# Design review: a minibinder for beta-hydroxyacyl-ACP dehydratase

The starting design is a 92-residue minibinder that sets its beta sheet against beta-hydroxyacyl-ACP dehydratase from Bacteriovoracales, an enzyme of fatty acid synthesis. All structures and changes in binding described here come from computation, not experiment.

Target sequence: MQLNKEQVMQILPHREPFLFVDEITSVEAVGEVNELKDLVGAVVKGHYKTREDHPIFAGHFPGNPILPGVVQVEMMAQFTSFQLKLYYKNLEEGEFEVALLSIEGAKFRKPVHPGMKLDIETVCTKMRTGFLQNDCKIYHEGDLVSQCQVLASFKVKEN

Starting binder: GVVFNYDLSTITPEEFRRLAREIADAARASGKPSFTIIAEDGKIRLIPADEDVSVSVKLASSGAWLMLYRSEGRIFVELLRNGVVMSEVFPD

Here is the predicted structure of the unmutated complex.
């Protein structure tokens, strides 16, 4: 499954300057998906290019623009929910809610500057009704830039 | 673990600057590379961890993200709340 920016915006409620997904290049399960638990091992891949003029760089830091670590975590978290499309195939904006519960093991290995194309990969490590957990990584030109583990709750609207 | 008395849901920029400095001081004194952060009931608890150059963050009950991490000889303390970032940087 591939999603362009317009299709991403039909799923995620986030908008610029706080939307950190340019494209989803693949969403793949390990095998056939008949139950939520079959999503364990599912991989989301995509990318985001940091904006040269993103307002966050103006204050962080003058003369040395660096993307804050908390923003990198938010970015990785935004990618995680696309796994749900493999089970809930017709999900659109407003049909589910995702709430972040915890971030664990966050590591920031290299600074992120404006104009960098970031490649994001998330791997589902836990999935059950109402909860998902992902190991998330950001790469730049093949180098690991940052990583974390994201635990989230979700609710699918039945109306 | 070290405990600080701040409510992330109401913290002002001035209070955040004080908290960030206190966190950075605790991080240097601990000798540990990483921490778990727990925020509840107007308290923030740092629990040191032995992992190589890492930061662990617990989601605050207020929906705020508080992070502490080391990078390039510096300590970063960052808060994301309702799309707004507060950030302080200290020498390690």
């Amino acid at each position: 499954m591939q999603l362009n920016k317009e299709q991403v915006m039909q799923i995620l409620p986030h908008r610029e300057p706080f939307l950190f997904v340019d494209e989803i290049t693949s969403v793949e399960a390990v095998g056939e998906v008949n139950e939520l638990k079959d999503l364990v091992g599912a991989v989301v891949k995509g990318h985001y290019k940091t904006r040269e003029d993103h307002p966050i760089f103006a204050g962080h830091f003058p003369g040395n623009p660096i993307l804050p670590g908390v923003v990198q975590v938010e970015m990785m978290a935004q990618f995680t929910s696309f796994q749900l499309k493999l089970y809930y195939k017709n999900l659109e904006e407003g049909e589910f809610e995702v709430a972040l519960l915890s971030i664990e093991g966050a590591k920031f290995r290299k600074p992120v500057h404006p104009g960098m194309k970031l490649d994001i990969e998330t791997v589902c490590t836990k999935m059950r009704t109402g909860f998902l957990q992902n190991d998330c990584k950001i790469y730049h030109e093949g180098d690991l830039v940052s990583q974390c583990q994201v635990l989230a709750s979700f609710k699918v609207k039945e109306n | 673990g070290v405990v600080f008395n701040y409510d992330l849901s109401t913290i002002t920029p001035e209070e955040f600057r004080r908290l960030a400095r206190e966190i950075a001081d605790a991080a240097r004194a601990s000798g540990k590379p990483s921490f778990t952060i727990i925020a509840e009931d107007g308290k923030i608890r740092l629990i040191p961890a032995d992992e190589d150059v890492s930061v662990s963050v617990k989601l605050a009950s207020s929906g705020a993200w508080l992070m502490l991490y080391r990078s390039e000889g510096r300590i970063f303390v960052e808060l994301l709340r309702n799309g707004v970032v507060m950030s302080e940087v200290f020498p390690d």

Binder strand 4 pairs with a target strand, Val55 and Val57 forming backbone hydrogen bonds with target Ala106 and Ile103. Binder strands 5 and 6 cover the start of a target helix, where binder Tyr69 bonds to the backbone of target Gly69, and binder Glu78 to that of target Gly69 and Val70. Binder strand 7 reaches the target loop carrying His60 and Phe61.

Every swap is in the binder. Each round is built on and compared with the current lead, initially the starting design.

## The helix face and its borders

Round 1 makes the swap W65M on strand 5, where tryptophan rests against target Leu100 and Ile103. Predicted affinity rises, and the variant becomes the current lead. Methionine meets target Val70 and Val73 instead, while binder Val57 gains contact with target Ile103 and binder Phe76 with target Phe61. A flexible hydrophobic chain probably lets the sheet settle better than a rigid indole does.

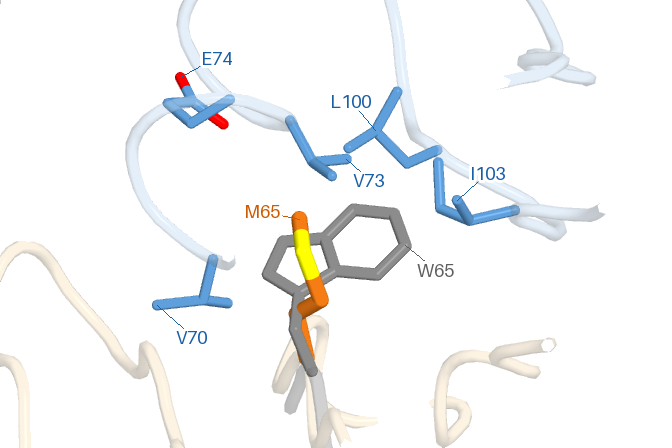
W65M near target Val70, Val73, Leu100 and Ile103, with the old side chain gray, the new one orange and target residues blue. In every panel, a dashed line is a polar contact in that particular model; only those that persist from model to model count as bonds in the text.

Round 2 combines F35K and L80W. Phe35, on strand 2, has no lasting target contact, while Leu80, on strand 6, touches target Phe18, Val70 and Glu74. Predicted binding is reduced. Lysine grazes target Glu104, and tryptophan keeps leucine's partners while adding target Val71. The ring may be too bulky here, or losing Phe35 may unsettle the binder's fold.

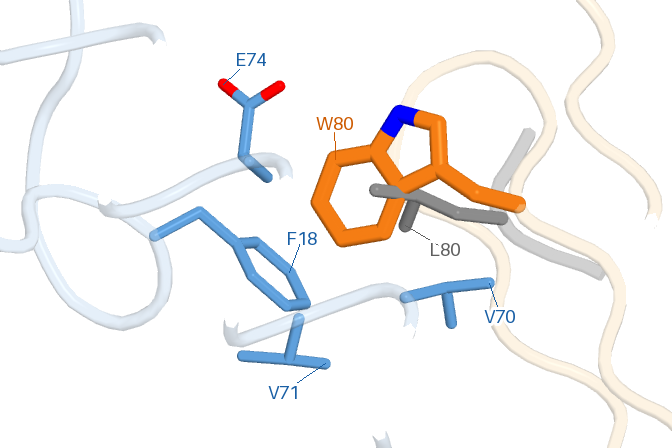
L80W beside target Phe18, Val70, Val71 and Glu74.

Round 3 alters the loops with L59K and G83L. Leu59 lies against target Leu100 and Leu101, and Gly83 only brushes target Phe18. The pair is predicted to be damaging. Lys59 makes a backbone hydrogen bond with target Leu101 but gives up the hydrophobic packing. Leu83 meets target Phe18 as binder Leu80 loses it, and binder Phe76 leaves target Phe61. The new contacts seem a poor trade for the old.

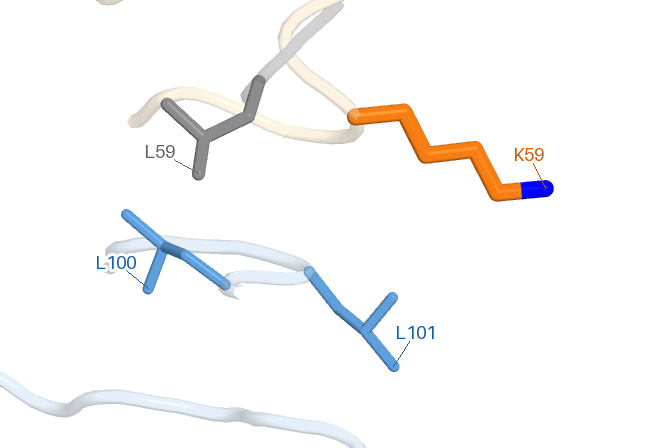
L59K beside target Leu100 and Leu101.

Round 4 tries M65L and M67L on strand 5. Both methionines touch target Val70 and Val73, and Met67 also reaches target Gly69 and Phe108. Predicted binding is essentially unchanged, and the methionines stay. Leu65 adds target Ile103, which binder Val57 loses, and Leu67 lets go of target Val73. This nonpolar surface appears to accept either pair of medium-sized hydrophobic residues.

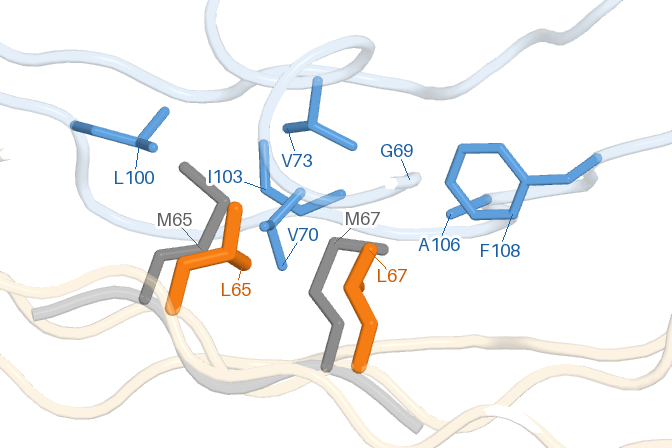
M65L and M67L among target Gly69, Val70, Val73, Ile103 and Phe108.

Round 5 introduces Y69H and L80H. Tyr69 bonds to the backbone of target Gly69 and leans on target Phe108, while Leu80 spans target Phe18, Val70 and Glu74. Predicted affinity falls sharply. His69 retains only target Phe108, and His80 only target Val70. Histidine is probably too short to replace tyrosine's hydrogen bond and too polar to replace leucine, though the share of each swap is unknown.

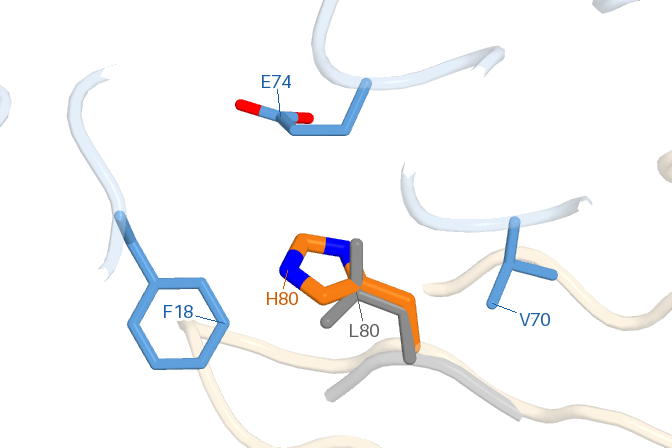
L80H with target Phe18, Val70 and Glu74.

## The flanking target loops

Round 6 pairs S71L on strand 5 with S87R on strand 7. Ser71 has no regular partner, and Ser87 hydrogen-bonds to target His60. Predicted binding is improved, and both swaps join the current lead. Leu71 reaches target Lys110 and Pro111, while Arg87 lies along target His60 and Pro68 and bonds to the backbone of target Ile66. The longer side chains plausibly bridge gaps that serine leaves open, but neither can be credited alone.

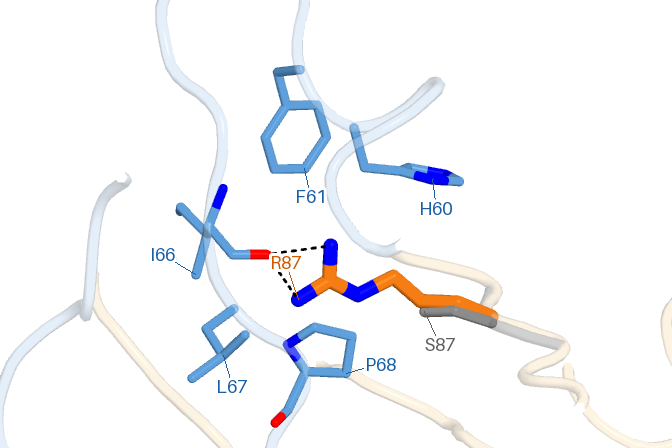
S87R with target His60, Phe61, Ile66, Leu67 and Pro68.

Round 7 places R74W on strand 6, where arginine skims target Asn64 and Ile66. The swap is predicted to be tolerated, with no clear gain, and is not kept. Tryptophan meets target Phe61, and contacts shift elsewhere: binder Val89 gains target His60, for example, while binder Met65 loses target Ile103. Such gains and losses may cancel.

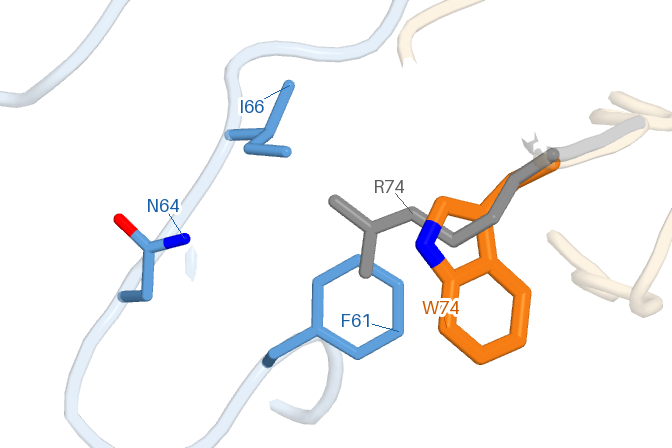
R74W near target Phe61, Asn64 and Ile66.

Round 8 tests L71W, replacing the leucine that sits against target Lys110 and Pro111. Predicted affinity falls. Tryptophan keeps target Pro111 and exchanges Lys110 for Ile66, but neighbouring binder Glu72 loses its own contact with that proline. The larger ring probably disturbs a fit that leucine already makes.

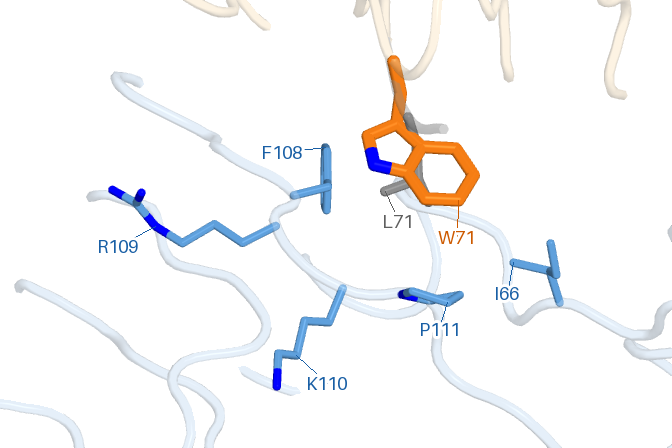
L71W among target Ile66, Phe108, Lys110 and Pro111.

## The paired strand and the loop before it

Round 9 brings V53R to the loop before strand 4, where valine makes faint contact with target Ala106 and Lys107. The swap is predicted to be advantageous and enters the current lead. Arginine touches the same residues, and target Arg109, only lightly, while binder Met67 shifts from target Val73 to Ala106. These contacts do not explain the gain, especially with like charges nearby.

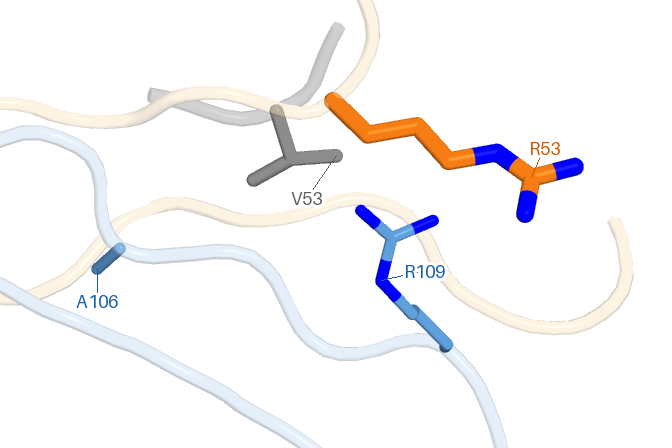
V53R near target Ala106 and Arg109.

Round 10 changes the adjacent residue with D52F. The aspartate just reaches target Lys107. Predicted binding is reduced. Phenylalanine finds no stable partner, and backbone hydrogen bonds vanish between binder Val55 and target Gly105 and Ala106, and between binder Leu59 and target Leu101. Aspartate may help align the strand, through loop shape or a weak attraction to the lysine.

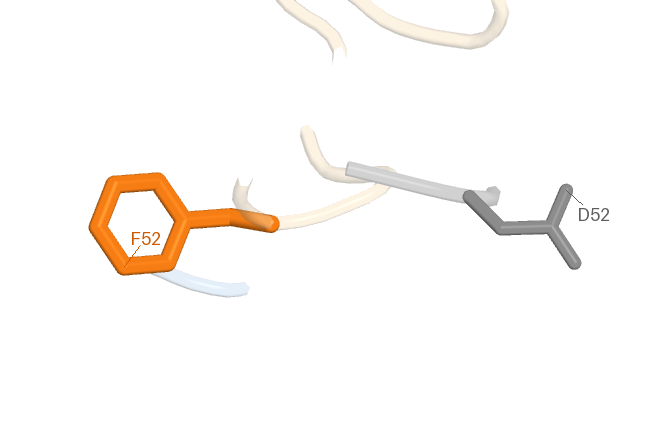
D52F, with the old binder laid onto the new pose and no target residue near enough to draw.

Round 11 joins S56T to L71N. Ser56, on strand 4, contacts target Glu104 and bonds to the backbone of target Gly105; Leu71 covers target Lys110 and Pro111. Predicted affinity falls steeply. Threonine stays against target Glu104 but lacks the hydrogen bond, and asparagine merely grazes target Phe108. Threonine's extra methyl may misdirect its hydroxyl, and a polar amide probably suits proline's nonpolar ring poorly. Either swap could dominate.

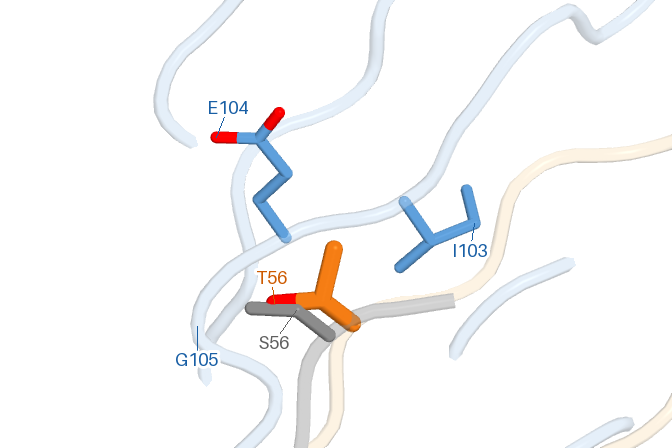
S56T beside target Ile103, Glu104 and Gly105.

## The helix tip and the surrounding sheet

Round 12 makes the swap E78L on strand 6. Glutamate nestles against target Pro68 and Val70 and bonds to the backbone of target Gly69 and Val70. The change is predicted to be severely damaging, and the binder can no longer be placed reliably. Backbone NH groups at the start of a helix lack partners within it, and a carboxylate caps them well. Leucine would probably bury them unsatisfied.

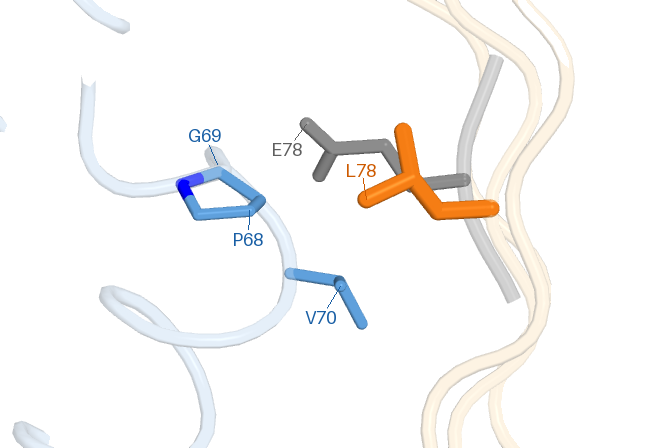
E78L with target Pro68, Gly69 and Val70.

Round 13 combines S56V with L80W, replacing the serine bonded to target Gly105 and the leucine facing target Phe18, Val70 and Glu74. Predicted binding is reduced. Val56 only brushes target Ile103, and binder Val55 and Val57 lose their backbone bonds to the target strand. Tryptophan again adds target Val71. Weakened strand pairing is a likely cause, although tryptophan, also present in round 2, may contribute.

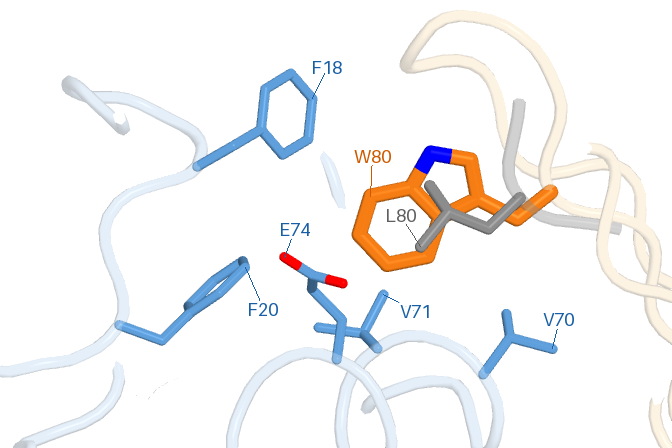
L80W among target Phe18, Phe20, Val70, Val71 and Glu74.

Round 14 tries V85E on strand 7, where valine touches target Pro68 and Val70. Predicted affinity falls. Glutamate keeps target Pro68 and reaches target Ile56 but leaves Val70. Placing a charge among these nonpolar residues probably costs hydration without supplying a polar partner in return.

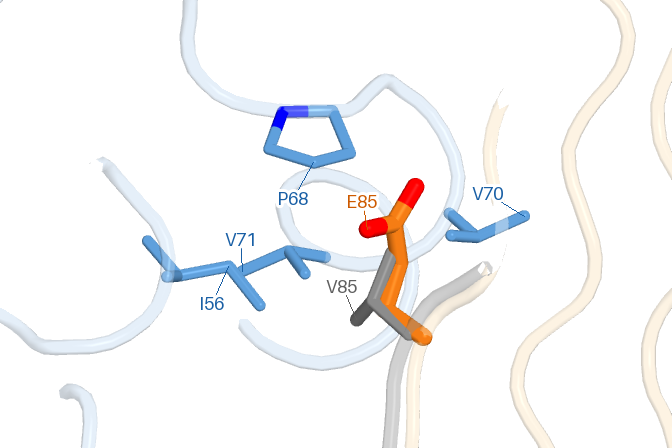
V85E near target Ile56, Pro68, Val70 and Val71.

Round 15 pairs L59I with R87Y. Leu59 contacts target Leu100, Leu101 and Ile103, and Arg87 lies along target His60 and Pro68 while bonding to target Ile66. Together the swaps are predicted to be damaging. Isoleucine keeps leucine's contacts and adds target Ser102. Tyrosine bonds to the backbone of target Gly59 and His60, abandoning Ile66 and Pro68, and binder Arg53 ends up near the like charge of target Arg109. The lost loop contacts or that repulsion may be responsible, but isoleucine is not cleared.

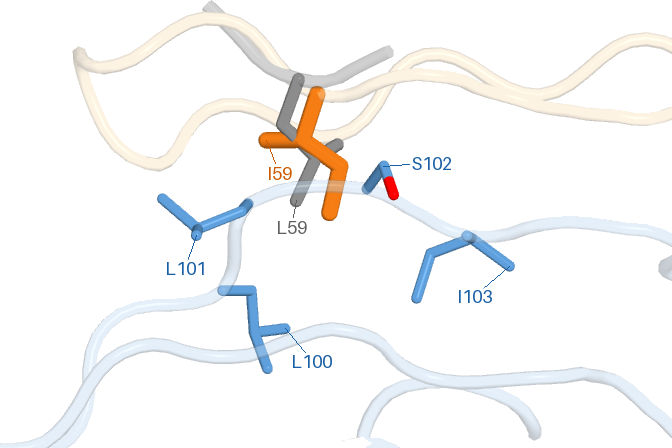
L59I along target Leu100, Leu101, Ser102 and Ile103.

Round 16 applies L71E and R87L to the leucine on target Lys110 and Pro111 and the arginine on target His60, Ile66 and Pro68. Predicted binding is greatly reduced. Glu71 has only a glancing contact with target Phe108, and binder Glu72 loses target Pro111. Leu87 preserves the packing but cannot bond to target Ile66. The resemblance to round 11 suggests that polar residues suit position 71 poorly, though both rounds carry a second swap.

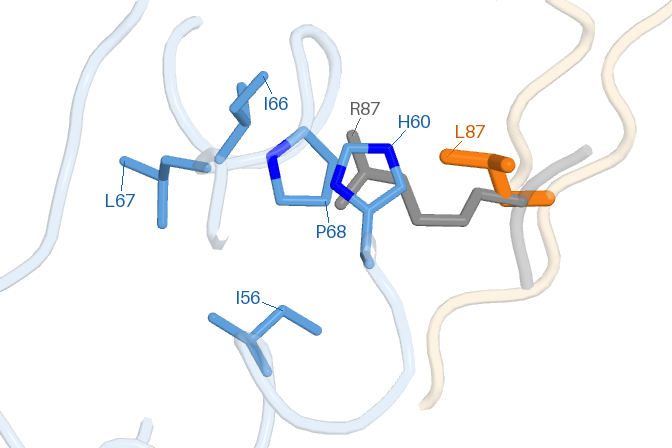
R87L with target Ile56, His60, Ile66, Leu67 and Pro68.

Round 17 tests F76V on strand 6, where the ring lightly touches target Ile66. Predicted affinity falls. Valine makes no persistent target contact, and binder Met67 shifts from target Ala106 back to Val73. So little direct contact hardly explains the loss; the ring may support neighbouring binder side chains.

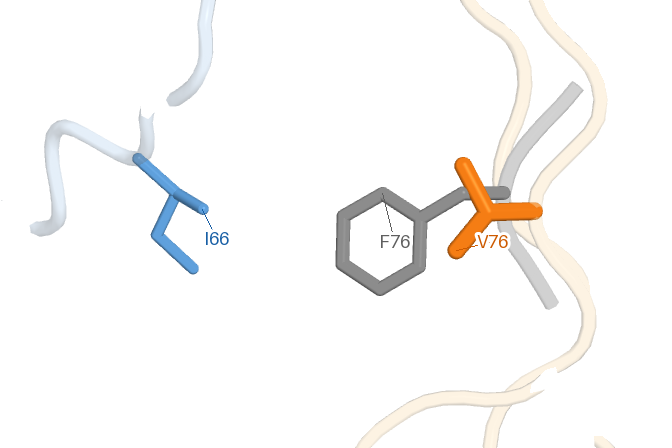
F76V near target Ile66.

Round 18 makes the swap E78R at the glutamate bonded to the backbone of target Gly69 and Val70. Predicted affinity falls a long way, and no dependable bound arrangement emerges. Arginine is a positively charged donor facing backbone groups that are themselves donors. As with leucine, the likely problem is the missing acceptor at the helix tip.

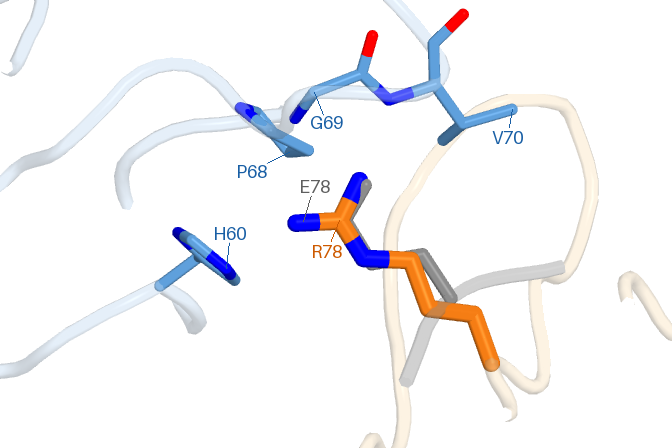
E78R with target His60, Pro68, Gly69 and Val70.

## The whole interface

The best design overall is the current lead from round 9, carrying V53R, W65M, S71L and S87R. Its predicted binding is far better than that of the start, and its interface is modelled with confidence.

Final binder: GVVFNYDLSTITPEEFRRLAREIADAARASGKPSFTIIAEDGKIRLIPADEDRSVSVKLASSGAMLMLYRLEGRIFVELLRNGVVMREVFPD

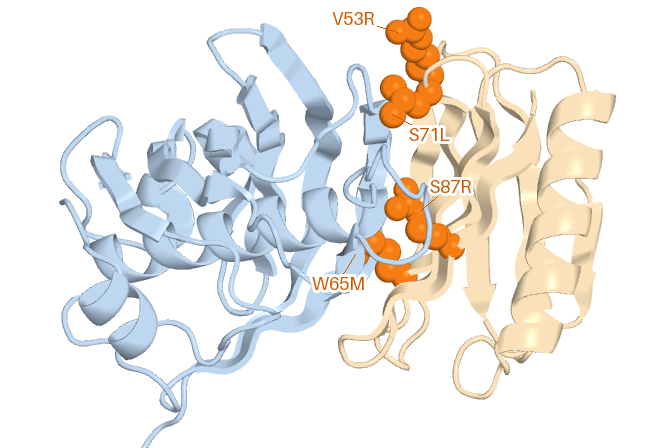
The final complex, with the target pale blue, the binder pale orange and side chains that differ from the start as orange spheres.

The predictions favor a binder that caps the target helix with Glu78, where both leucine and arginine are severely damaging. Around that cap they favor Tyr69 bonded to the target backbone and medium-sized hydrophobic residues: methionine or leucine at binder positions 65 and 67, leucine at 80 and valine at 85. Along the target strand, they favor intact backbone pairing through binder Val55, Val57 and Leu59, accompanied by Ser56 and Asp52.

At the flanks, the predictions favor binder Leu71 against target Pro111 and binder Arg87 bonded to the backbone of target Ile66. Binder Arg53 and Phe76 are also preferred, for less evident reasons. The preferences at binder positions 56, 59, 67, 69, 80 and 87 rest on paired swaps and are less certain. The predictions argue against tryptophan at 65 or 71, glutamate at 85 and, more tentatively, polar residues at 71 and bulky or polar rings at 80.